The binder, a 77-residue miniprotein, covered a surface formed by a strand, helices and loops of the MD-2-related lipid-recognition domain-containing protein from Polypedilum vanderplanki, where hydrophobic side chains lay among charged ones.

Target sequence: MQFTKFLFLVSNFIILIQSRTKFTKLDYCTTSNETIEFLQCYLSDEGQFNVTFEFLKKVEKIYFLADIFSLIDNNFVEIFKLPKIEWCSIANNKRHIKGLIKLHLEPIKKEYPKIFKCPLTGIVNLSTTPNYEHLELFHSGTYRVIFKAHDDDDENVASISFVFEIIE

Starting binder: LFAFFFGDADGLSRDRQEEGMRTFAEYIFSLIEASGNDDFDEAKRELLDFLTRQVSSFSEDEIDEILDDALREVLAQ

Structure prediction before any mutation:
Amino acid sequence: MQFTKFLFLVSNFIILIQSRTKFTKLDYCTTSNETIEFLQCYLSDEGQFNVTFEFLKKVEKIYFLADIFSLIDNNFVEIFKLPKIEWCSIANNKRHIKGLIKLHLEPIKKEYPKIFKCPLTGIVNLSTTPNYEHLELFHSGTYRVIFKAHDDDDENVASISFVFEIIE
Amino acid sequence: LFAFFFGDADGLSRDRQEEGMRTFAEYIFSLIEASGNDDFDEAKRELLDFLTRQVSSFSEDEIDEILDDALREVLAQ
């Protein structure tokens, strides 16, 4: 019993030392028109995002954008802007998906098959934790991501802003 | 759900840094191709600006070449 508890504690300590990325804050989850409603959006004490949202209408096209900021001298400064991508083109596999994107998307499709069927409708449940073995291009520090969904008229539909840390 | 290949560039060999940059660039270019967007020039500019700041042991010209190679690889598939 005590030896098993000791091994459990040592294992947790080693995992914490090896864990380099943590979600630390959820700034907001917002919507701007009547396309999506957040039913649940929070960060758990264990660093797990829990997001449930509903498509209030059929969505045939939705565009994803992301801005990444780094905390430099107490100010968040933009360091990378993900190009705008249309999700349903990817989800419907209209263009033969190849390489690393296929490897990344296949596990997500198995876990969340509903978001890979467009038009998007109904209630979607997402849950994620950081689980990275290697993060090779980012220095240790604090980062903010603003993730946005836009409609075909380039109007904001939904936005999630969160903070993560990379620890050496 | 949303995963990037990121690392501590200060502690990596140049070979690992190059592989990280190539992998990240190929992922971004693959997203653009898969979505039907053809604005690879804008994506390359964003990647060049980002990687030049993140990976100081490579020159801008070296990173530019890595990005061109990554784009060619994605488009050749």
């Amino acid at each position: 019993m005590q030896f098993t508890k000791f091994l459990f504690l040592v294992s947790n300590f080693i995992i914490l030392i090896q864990s380099r990325t943590k979600f630390t804050k959820l700034d907001y989850c917002t919507t701007s028109n009547e396309t999506i409603e957040f039913l649940q959006c929070y960060l758990s004490d264990e660093g797990q995002f829990n997001v449930t949202f509903e498509f209030l209408k059929k969505v045939e096209k939705i565009y994803f954008l992301a801005d990444i900021f780094s905390l430099i001298d107490n100010n968040f400064v933009e360091i990378f802007k993900l190009p705008k991508i249309e999700w349903c083109s990817i989800a419907n596999n209209k263009r033969h998906i190849k390489g690393l994107i296929k490897l990344h998307l296949e596990p997500i499709k198995k876990e969340y098959p509903k978001i890979f069927k467009c038009p998007l409708t109904g209630i979607v449940n997402l849950s994620t934790t950081p689980n990275y073995e290697h993060l090779e291009l980012f220095h240790s520090g604090t980062y903010r991501v603003i993730f946005k969904a836009h409609d075909d008229d380039d109007e904001n539909v939904a936005s999630i802003s969160f903070v993560f840390e990379i620890i050496e | 759900l949303f995963a990037f290949f990121f690392g501590d560039a200060d502690g990596l060999s140049r070979d690992r840094q190059e592989e990280g940059m190539r992998t990240f660039a190929e992922y971004i270019f693959s997203l653009i191709e898969a979505s039907g967007n053809d604005d690879f020039d804008e994506a390359k500019r964003e990647l060049l600006d980002f990687l030049t700041r993140q990976v100081s042991s490579f020159s801008e010209d070296e990173i530019d070449e890595i990005l061109d190679d990554a784009l060619r690889e994605v488009l050749a598939q």

All structures, and all judgments of whether binding rose, fell or held steady, were computed rather than measured. Each mutant was made from, and compared with, the best binder up to that point, called the parent.

The first mutant was I28L/S35M/A43Y. Binder I28 lay against target F80 and P83, and A43 grazed P83. Binder S35 touched target I85, E86 and I90, with a backbone hydrogen bond to S89. Predicted affinity decreased sharply, and no reliable complex was obtained. Methionine and tyrosine may have been too bulky for sites occupied by such small residues.

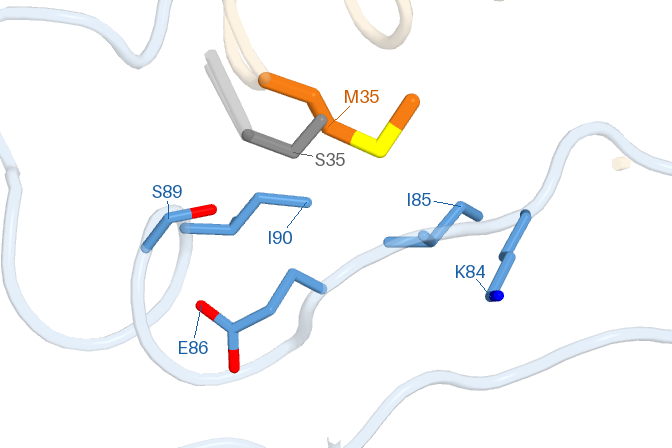
S35M near target I85, E86, S89 and I90, with the old side chain gray, the new one orange and target residues blue. Here and below, any dashes link polar atoms that lie close in one sampled model; the description keeps to bonds found in a majority of the models.

F5W/F24Y/L31K/R53Q changed the binder's F24, seated on target F80 and L137, and L31, on target I101, along with the lightly engaged F5 and R53. The combination was expected to hurt badly, and its placement was uncertain. A hydroxyl and a charge at hydrophobic contacts were plausible causes.

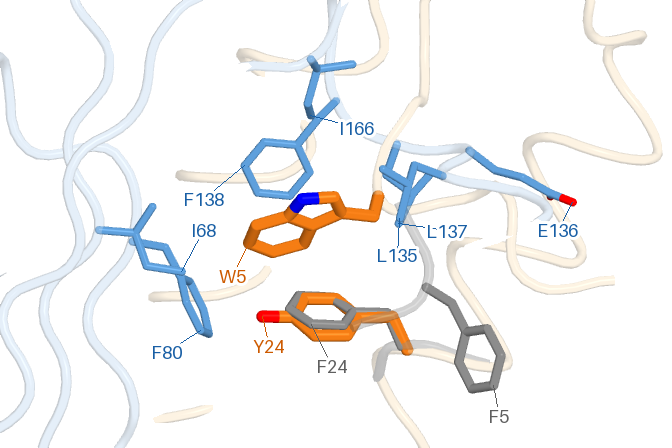
F5W/F24Y laid onto the parent's pose, near target F80, L135, L137 and F138.

In E46K/Q77Y, binder E46 had brushed target F80 and K81, and the backbone of Q77 had hydrogen-bonded to target K98. Predicted affinity decreased. Tyrosine kept that bond and added packing against K98, so the contacts did not explain the loss, although lysine beside target K81 may have been repelled.

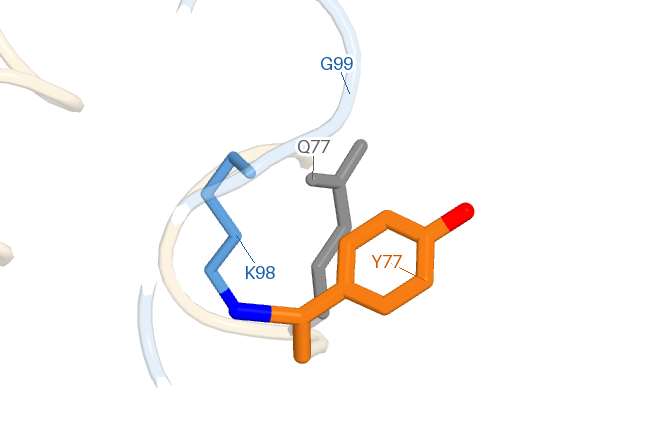
Q77Y beside target K98 and G99.

F6M/A9I/D39L altered the binder's loops, where F6 rested on target F138, A9 made a backbone hydrogen bond with target E136, and D39 had no stable contact. Predicted affinity increased, and this mutant became the parent. In a shifted pose, I9 met target E136, L137 and H139, L39 covered target P83 and K84, and M6 made only glancing contacts. The added hydrophobic packing probably contributed, though no mutation was isolated.

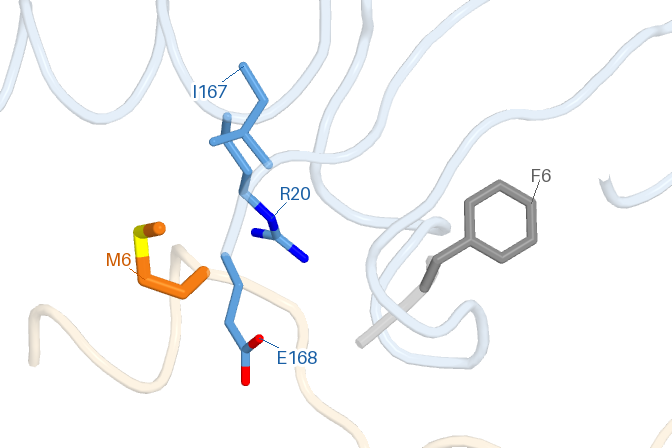
F6M near target R20, I167 and E168, with the old binder laid onto the new pose.

F5W/F24N/E42T/R53M followed. In this parent, F5 touched target F13, F24 remained on target F80 and L137, E42 lay against target P83, and R53 hydrogen-bonded to the backbone of target I79. A large decrease in affinity was predicted, with no trustworthy pose. Small, polar asparagine seemed a poor substitute for the ring at position 24, but the other mutations could have shared the blame.

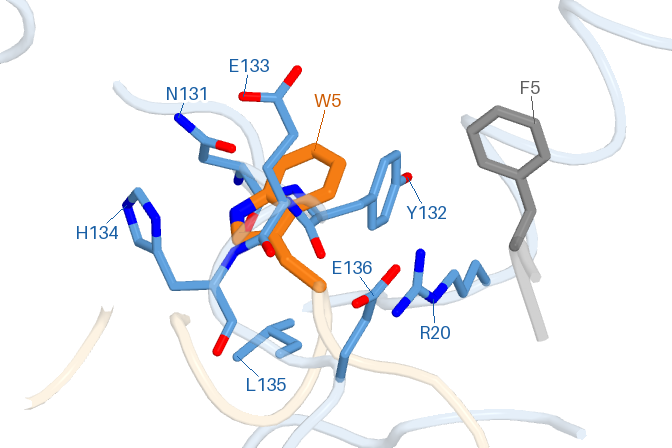
F5W laid onto the parent's pose, near target R20 and N131 through E136.

M6F/L39Q restored phenylalanine where M6 skimmed target R20 and E168, and replaced the leucine covering target P83 and K84. The pair was expected to hurt. F6 reached target F138 and F164, but Q39 made little contact and binder E42 left P83. This suggested that a hydrophobic residue at position 39 was worth more than the aromatic contacts at position 6.

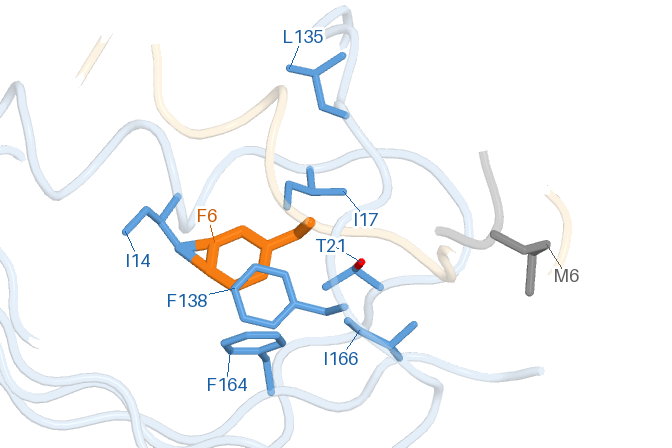
M6F near target L135, F138 and F164, with the old binder laid onto the new pose.

In A3L/E46Q/R53F, binder A3 had been free of the target, E46 had lain on target F80 and K81 close to the like charge of E78, and R53 had bonded to the target I79 backbone. Predicted affinity decreased. Q46 gained a hydrogen bond to the K81 backbone, while F53 traded its predecessor's bond for packing against target I72 and I79. That trade, or the lost contact between binder L39 and target K84, may have outweighed any gain.

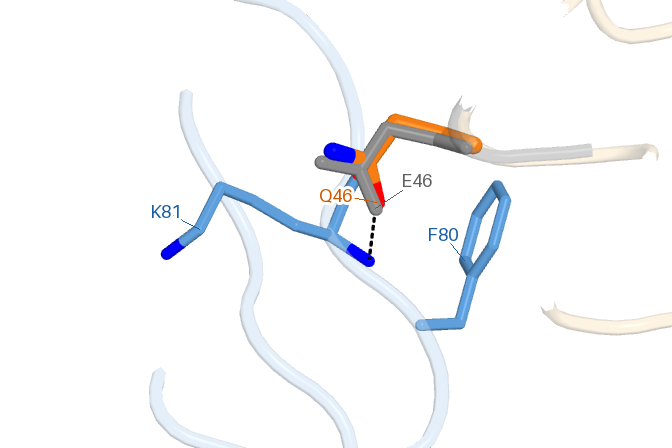
E46Q beside target F80 and K81.

F4Y/I9V/F50I involved binder F4, which grazed target R20 and E136; I9, on target E136, L137 and H139; and F50, on target I79, F80 and F138. These mutations were expected to hurt severely, and the binder could not be placed with confidence. Shrinking positions 9 and 50 probably left hydrophobic surface uncovered.

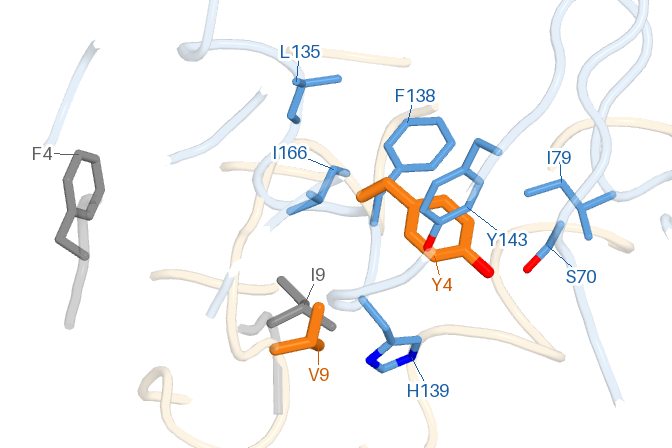
F4Y/I9V laid onto the parent's pose, near target L135, F138 and H139.

A3L/S30E changed the unengaged A3 and the serine resting on target I101. Predicted affinity was essentially unchanged, and the parent was retained. E30 hydrogen-bonded to the backbone of target L100 and I101, but binder E33 lost its bond to target R95, perhaps cancelling the benefit.

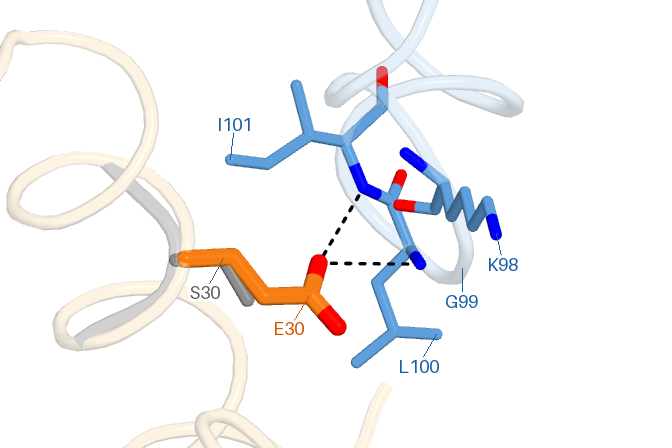
E30 from S30E beside target K98, G99, L100 and I101.

In F4P/D8S/G20V/E46Q, binder F4 had grazed target R20 and E136, and G20 had grazed target L137. Binder D8 and E46 had sat near the acidic target residues E168 and E78, respectively. The set was expected to help and was carried forward. V20 filled space against target E136 and L137, Q46 bonded to the target K81 backbone, and P4 made no lasting contact. Better packing and relief of charge repulsion were both plausible reasons, though E46Q had also appeared in an unfavorable mutant.

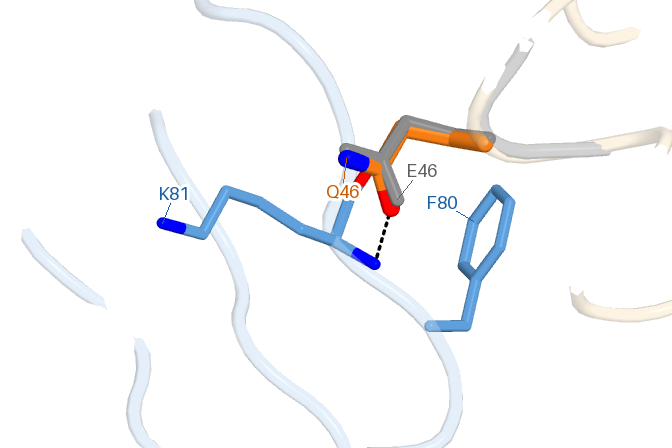
E46Q with target F80 and K81.

A3I/F24K paired a position lacking target contacts with the phenylalanine spanning target F80 and L137. Predicted affinity decreased steeply. The pose shifted, K24 touched only L137, and binder I28 also lost F80. Since I3 remained unengaged, placing lysine in this hydrophobic patch was the likelier cause.

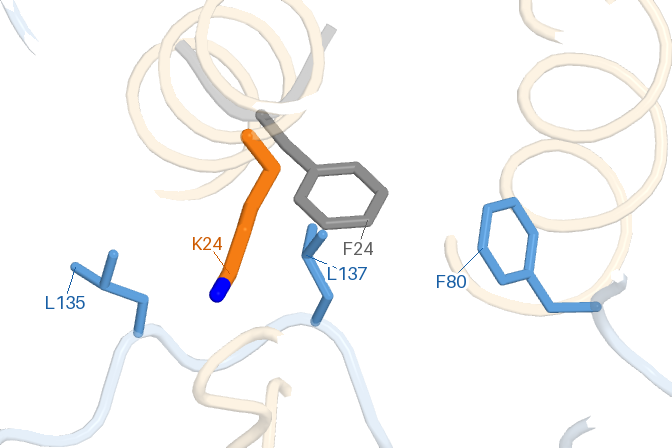
F24K near target F80, L135 and L137.

For I9R/Y27D, the parent's I9 lay on target L137 and shared a backbone hydrogen bond with E136, while Y27 rested on target H104. Affinity was predicted to decrease. R9 touched E136 without that bond or a salt bridge, and D27 left H104 for target L100, I101 and H134. Charged side chains seemed ill suited to replace the nonpolar packing at one or both sites.

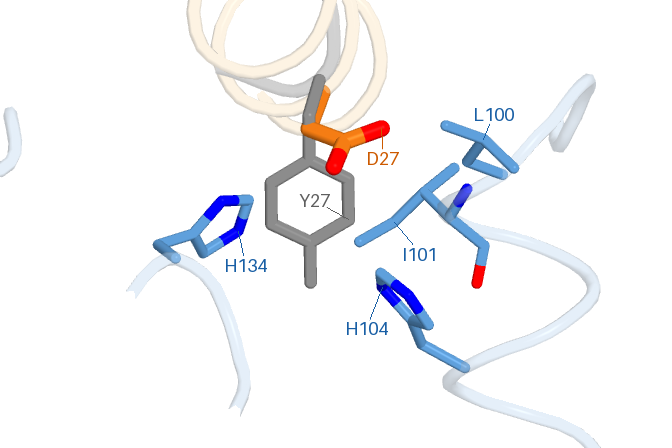
Y27D among target L100, I101, H104 and H134.

V20I/E42S/Q54E altered binder V20, on target E136 and L137, and E42, on target P83. It also changed Q54, which hydrogen-bonded to the target L137 backbone and, through its own backbone, to H139. A large decrease in predicted affinity followed. I20 kept its contacts, but S42 lost P83, and E54 bonded to H139 but no longer to L137. Unlike glutamine, a charged glutamate cannot donate a side-chain hydrogen bond to a backbone carbonyl, which may have mattered here.

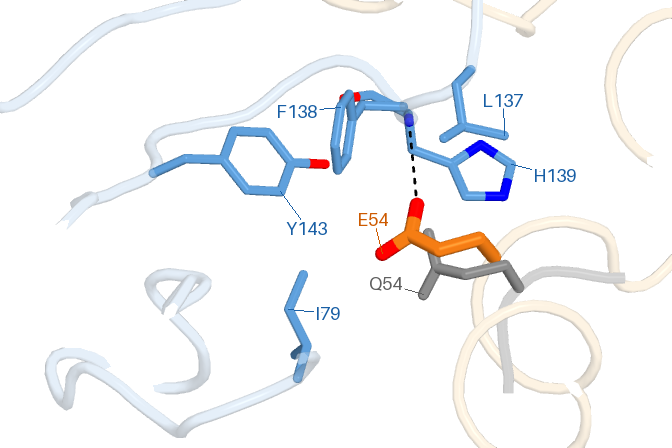
Q54E near target L137, F138 and H139.

F24L/Q46W replaced two binder residues touching target F80, of which F24 also met target L137 and Q46 bonded to the target K81 backbone. The pair was expected to hurt greatly. L24 no longer reached F80, and W46 lay along target E78, F80 and K81 without the hydrogen bond. Hydrophobicity alone appeared insufficient at position 24, although the loss at position 46 could also have counted.

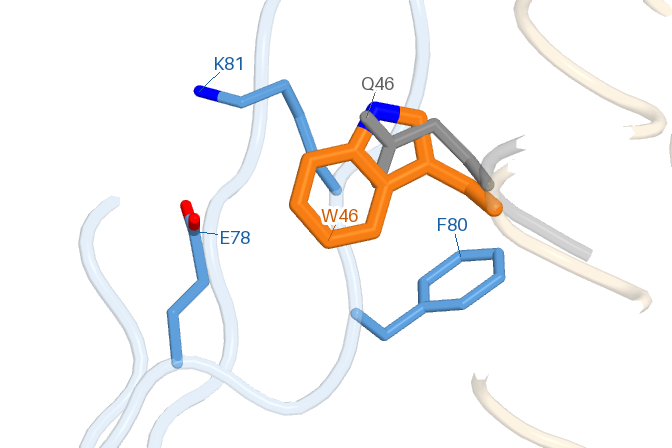
Q46W beside target E78, F80 and K81.

In I9A/L31F/Q54E, binder I9 and Q54 had both engaged target L137, and L31 had lightly touched target I85, I90 and I101. Predicted affinity decreased markedly. F31 pressed more fully against those isoleucines, but A9 retained only faint contacts and E54 again lacked the bond to L137. Weakening the hold around L137 was a likely reason, and crowding by F31 was also possible.

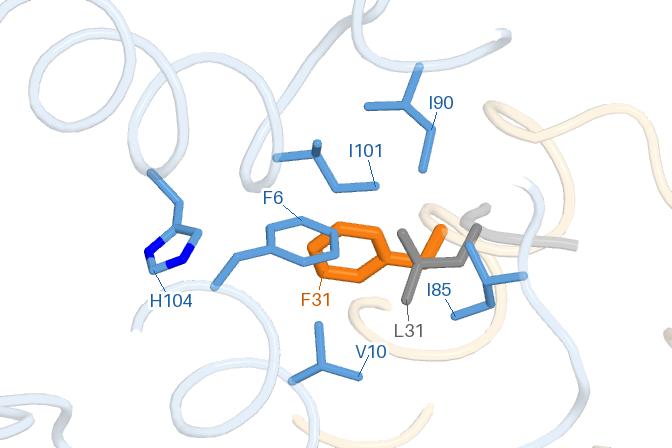
L31F among target I85, I90, I101 and H104.

F2Y/F5I changed the binder's N-terminal loop, where F2 had no stable contact and F5 brushed target E136. Predicted affinity increased, making this the new parent. Neither new residue engaged the target steadily. Binder L31 and A34 gained contacts with target I85 and I97, respectively, but how the mutations helped was unclear.

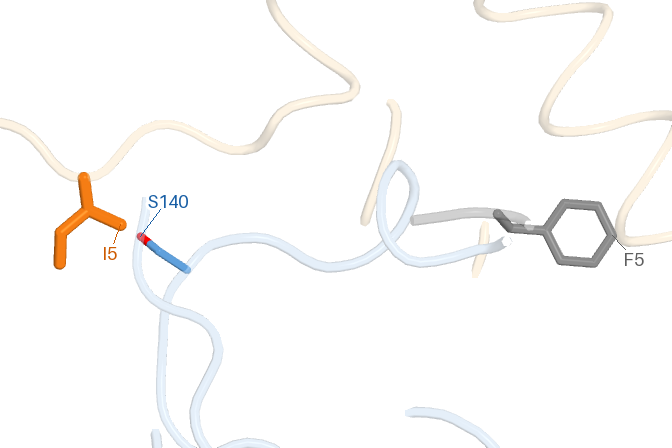
F5I near target S140, with the old binder laid onto the new pose.

A3L/S30E was applied to this parent, in which A3 was still free and S30 still lay on target I101. It was expected neither to help nor to hurt, and was not kept. E30 again bonded to the backbone of target L100 and I101, while binder A34 lost target I97, possibly another even exchange.

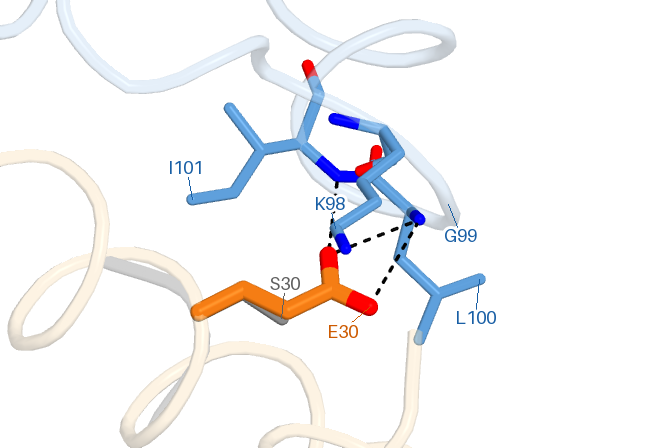
S30E beside target K98, G99, L100 and I101.

I28F/L31Y/F50M altered binder I28, on target F80 and L82; L31, on target I85 and I101; and F50, on target I79, F80, L137 and F138. The predicted decrease in affinity was large. The new rings touched more residues, but the pose shifted, M50 kept only F80, and binder S35 and N37 lost hydrogen bonds to the target backbone. The rings may have wedged the helix out of position while methionine underfilled its site.

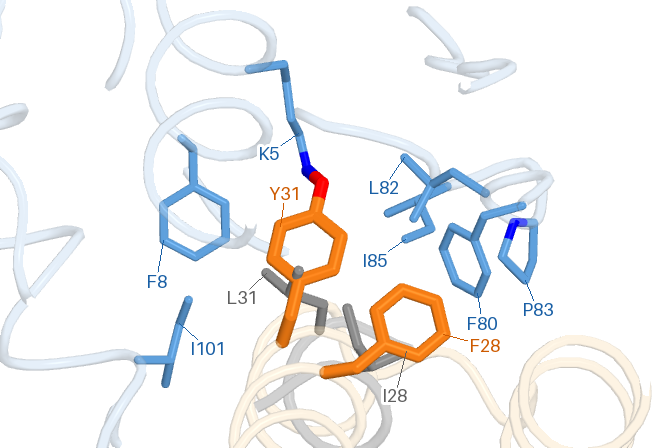
L31Y/I28F near target F80, L82, P83, I85 and I101.

The best design overall carried F2Y/F4P/F5I/F6M/D8S/A9I/G20V/D39L/E46Q. Its predicted affinity was far above that of the starting binder, and its interface was modelled with confidence.

Final binder: LYAPIMGSIDGLSRDRQEEVMRTFAEYIFSLIEASGNDLFDEAKRQLLDFLTRQVSSFSEDEIDEILDDALREVLAQ

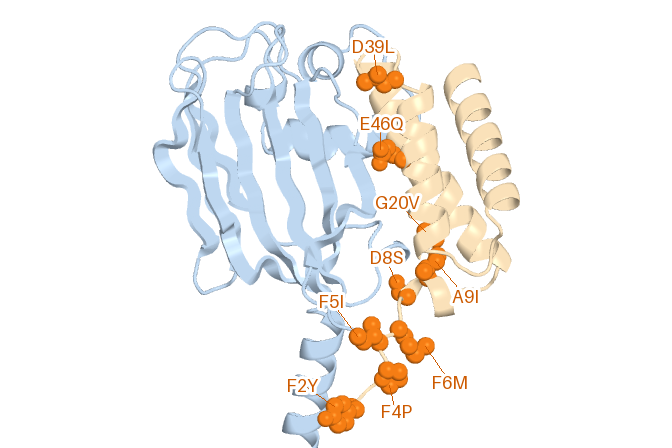
The final complex, with the target pale blue, the binder pale orange and side chains that differ from the start as orange spheres.

The predictions favored close hydrophobic coverage of target F80 and L137, with phenylalanine at binder positions 24 and 50 bridging the two. Medium aliphatic residues suited the surrounding sites: binder I9 and V20 on target L137, I28 on target F80 and L82, L31 on target I85 and I101, and L39 on target P83 and K84. Binder Y27 supplied a ring against target I101 and H104. At the edges, the predictions favored neutral polar residues bonding to the target backbone, namely S35, N37, Q46 and Q54, and the salt bridge from binder R16 to target E136 was retained.

Because mutations were made in groups, the cautions applied to combinations rather than proven single effects. The predictions disfavored mutants that replaced either central phenylalanine, put rings at positions 28 or 31, shortened position 9, or placed charges at positions 9, 27, 31 or 54. Extra contacts brought no predicted gain when that hydrophobic core or the bonds to the target backbone were given up.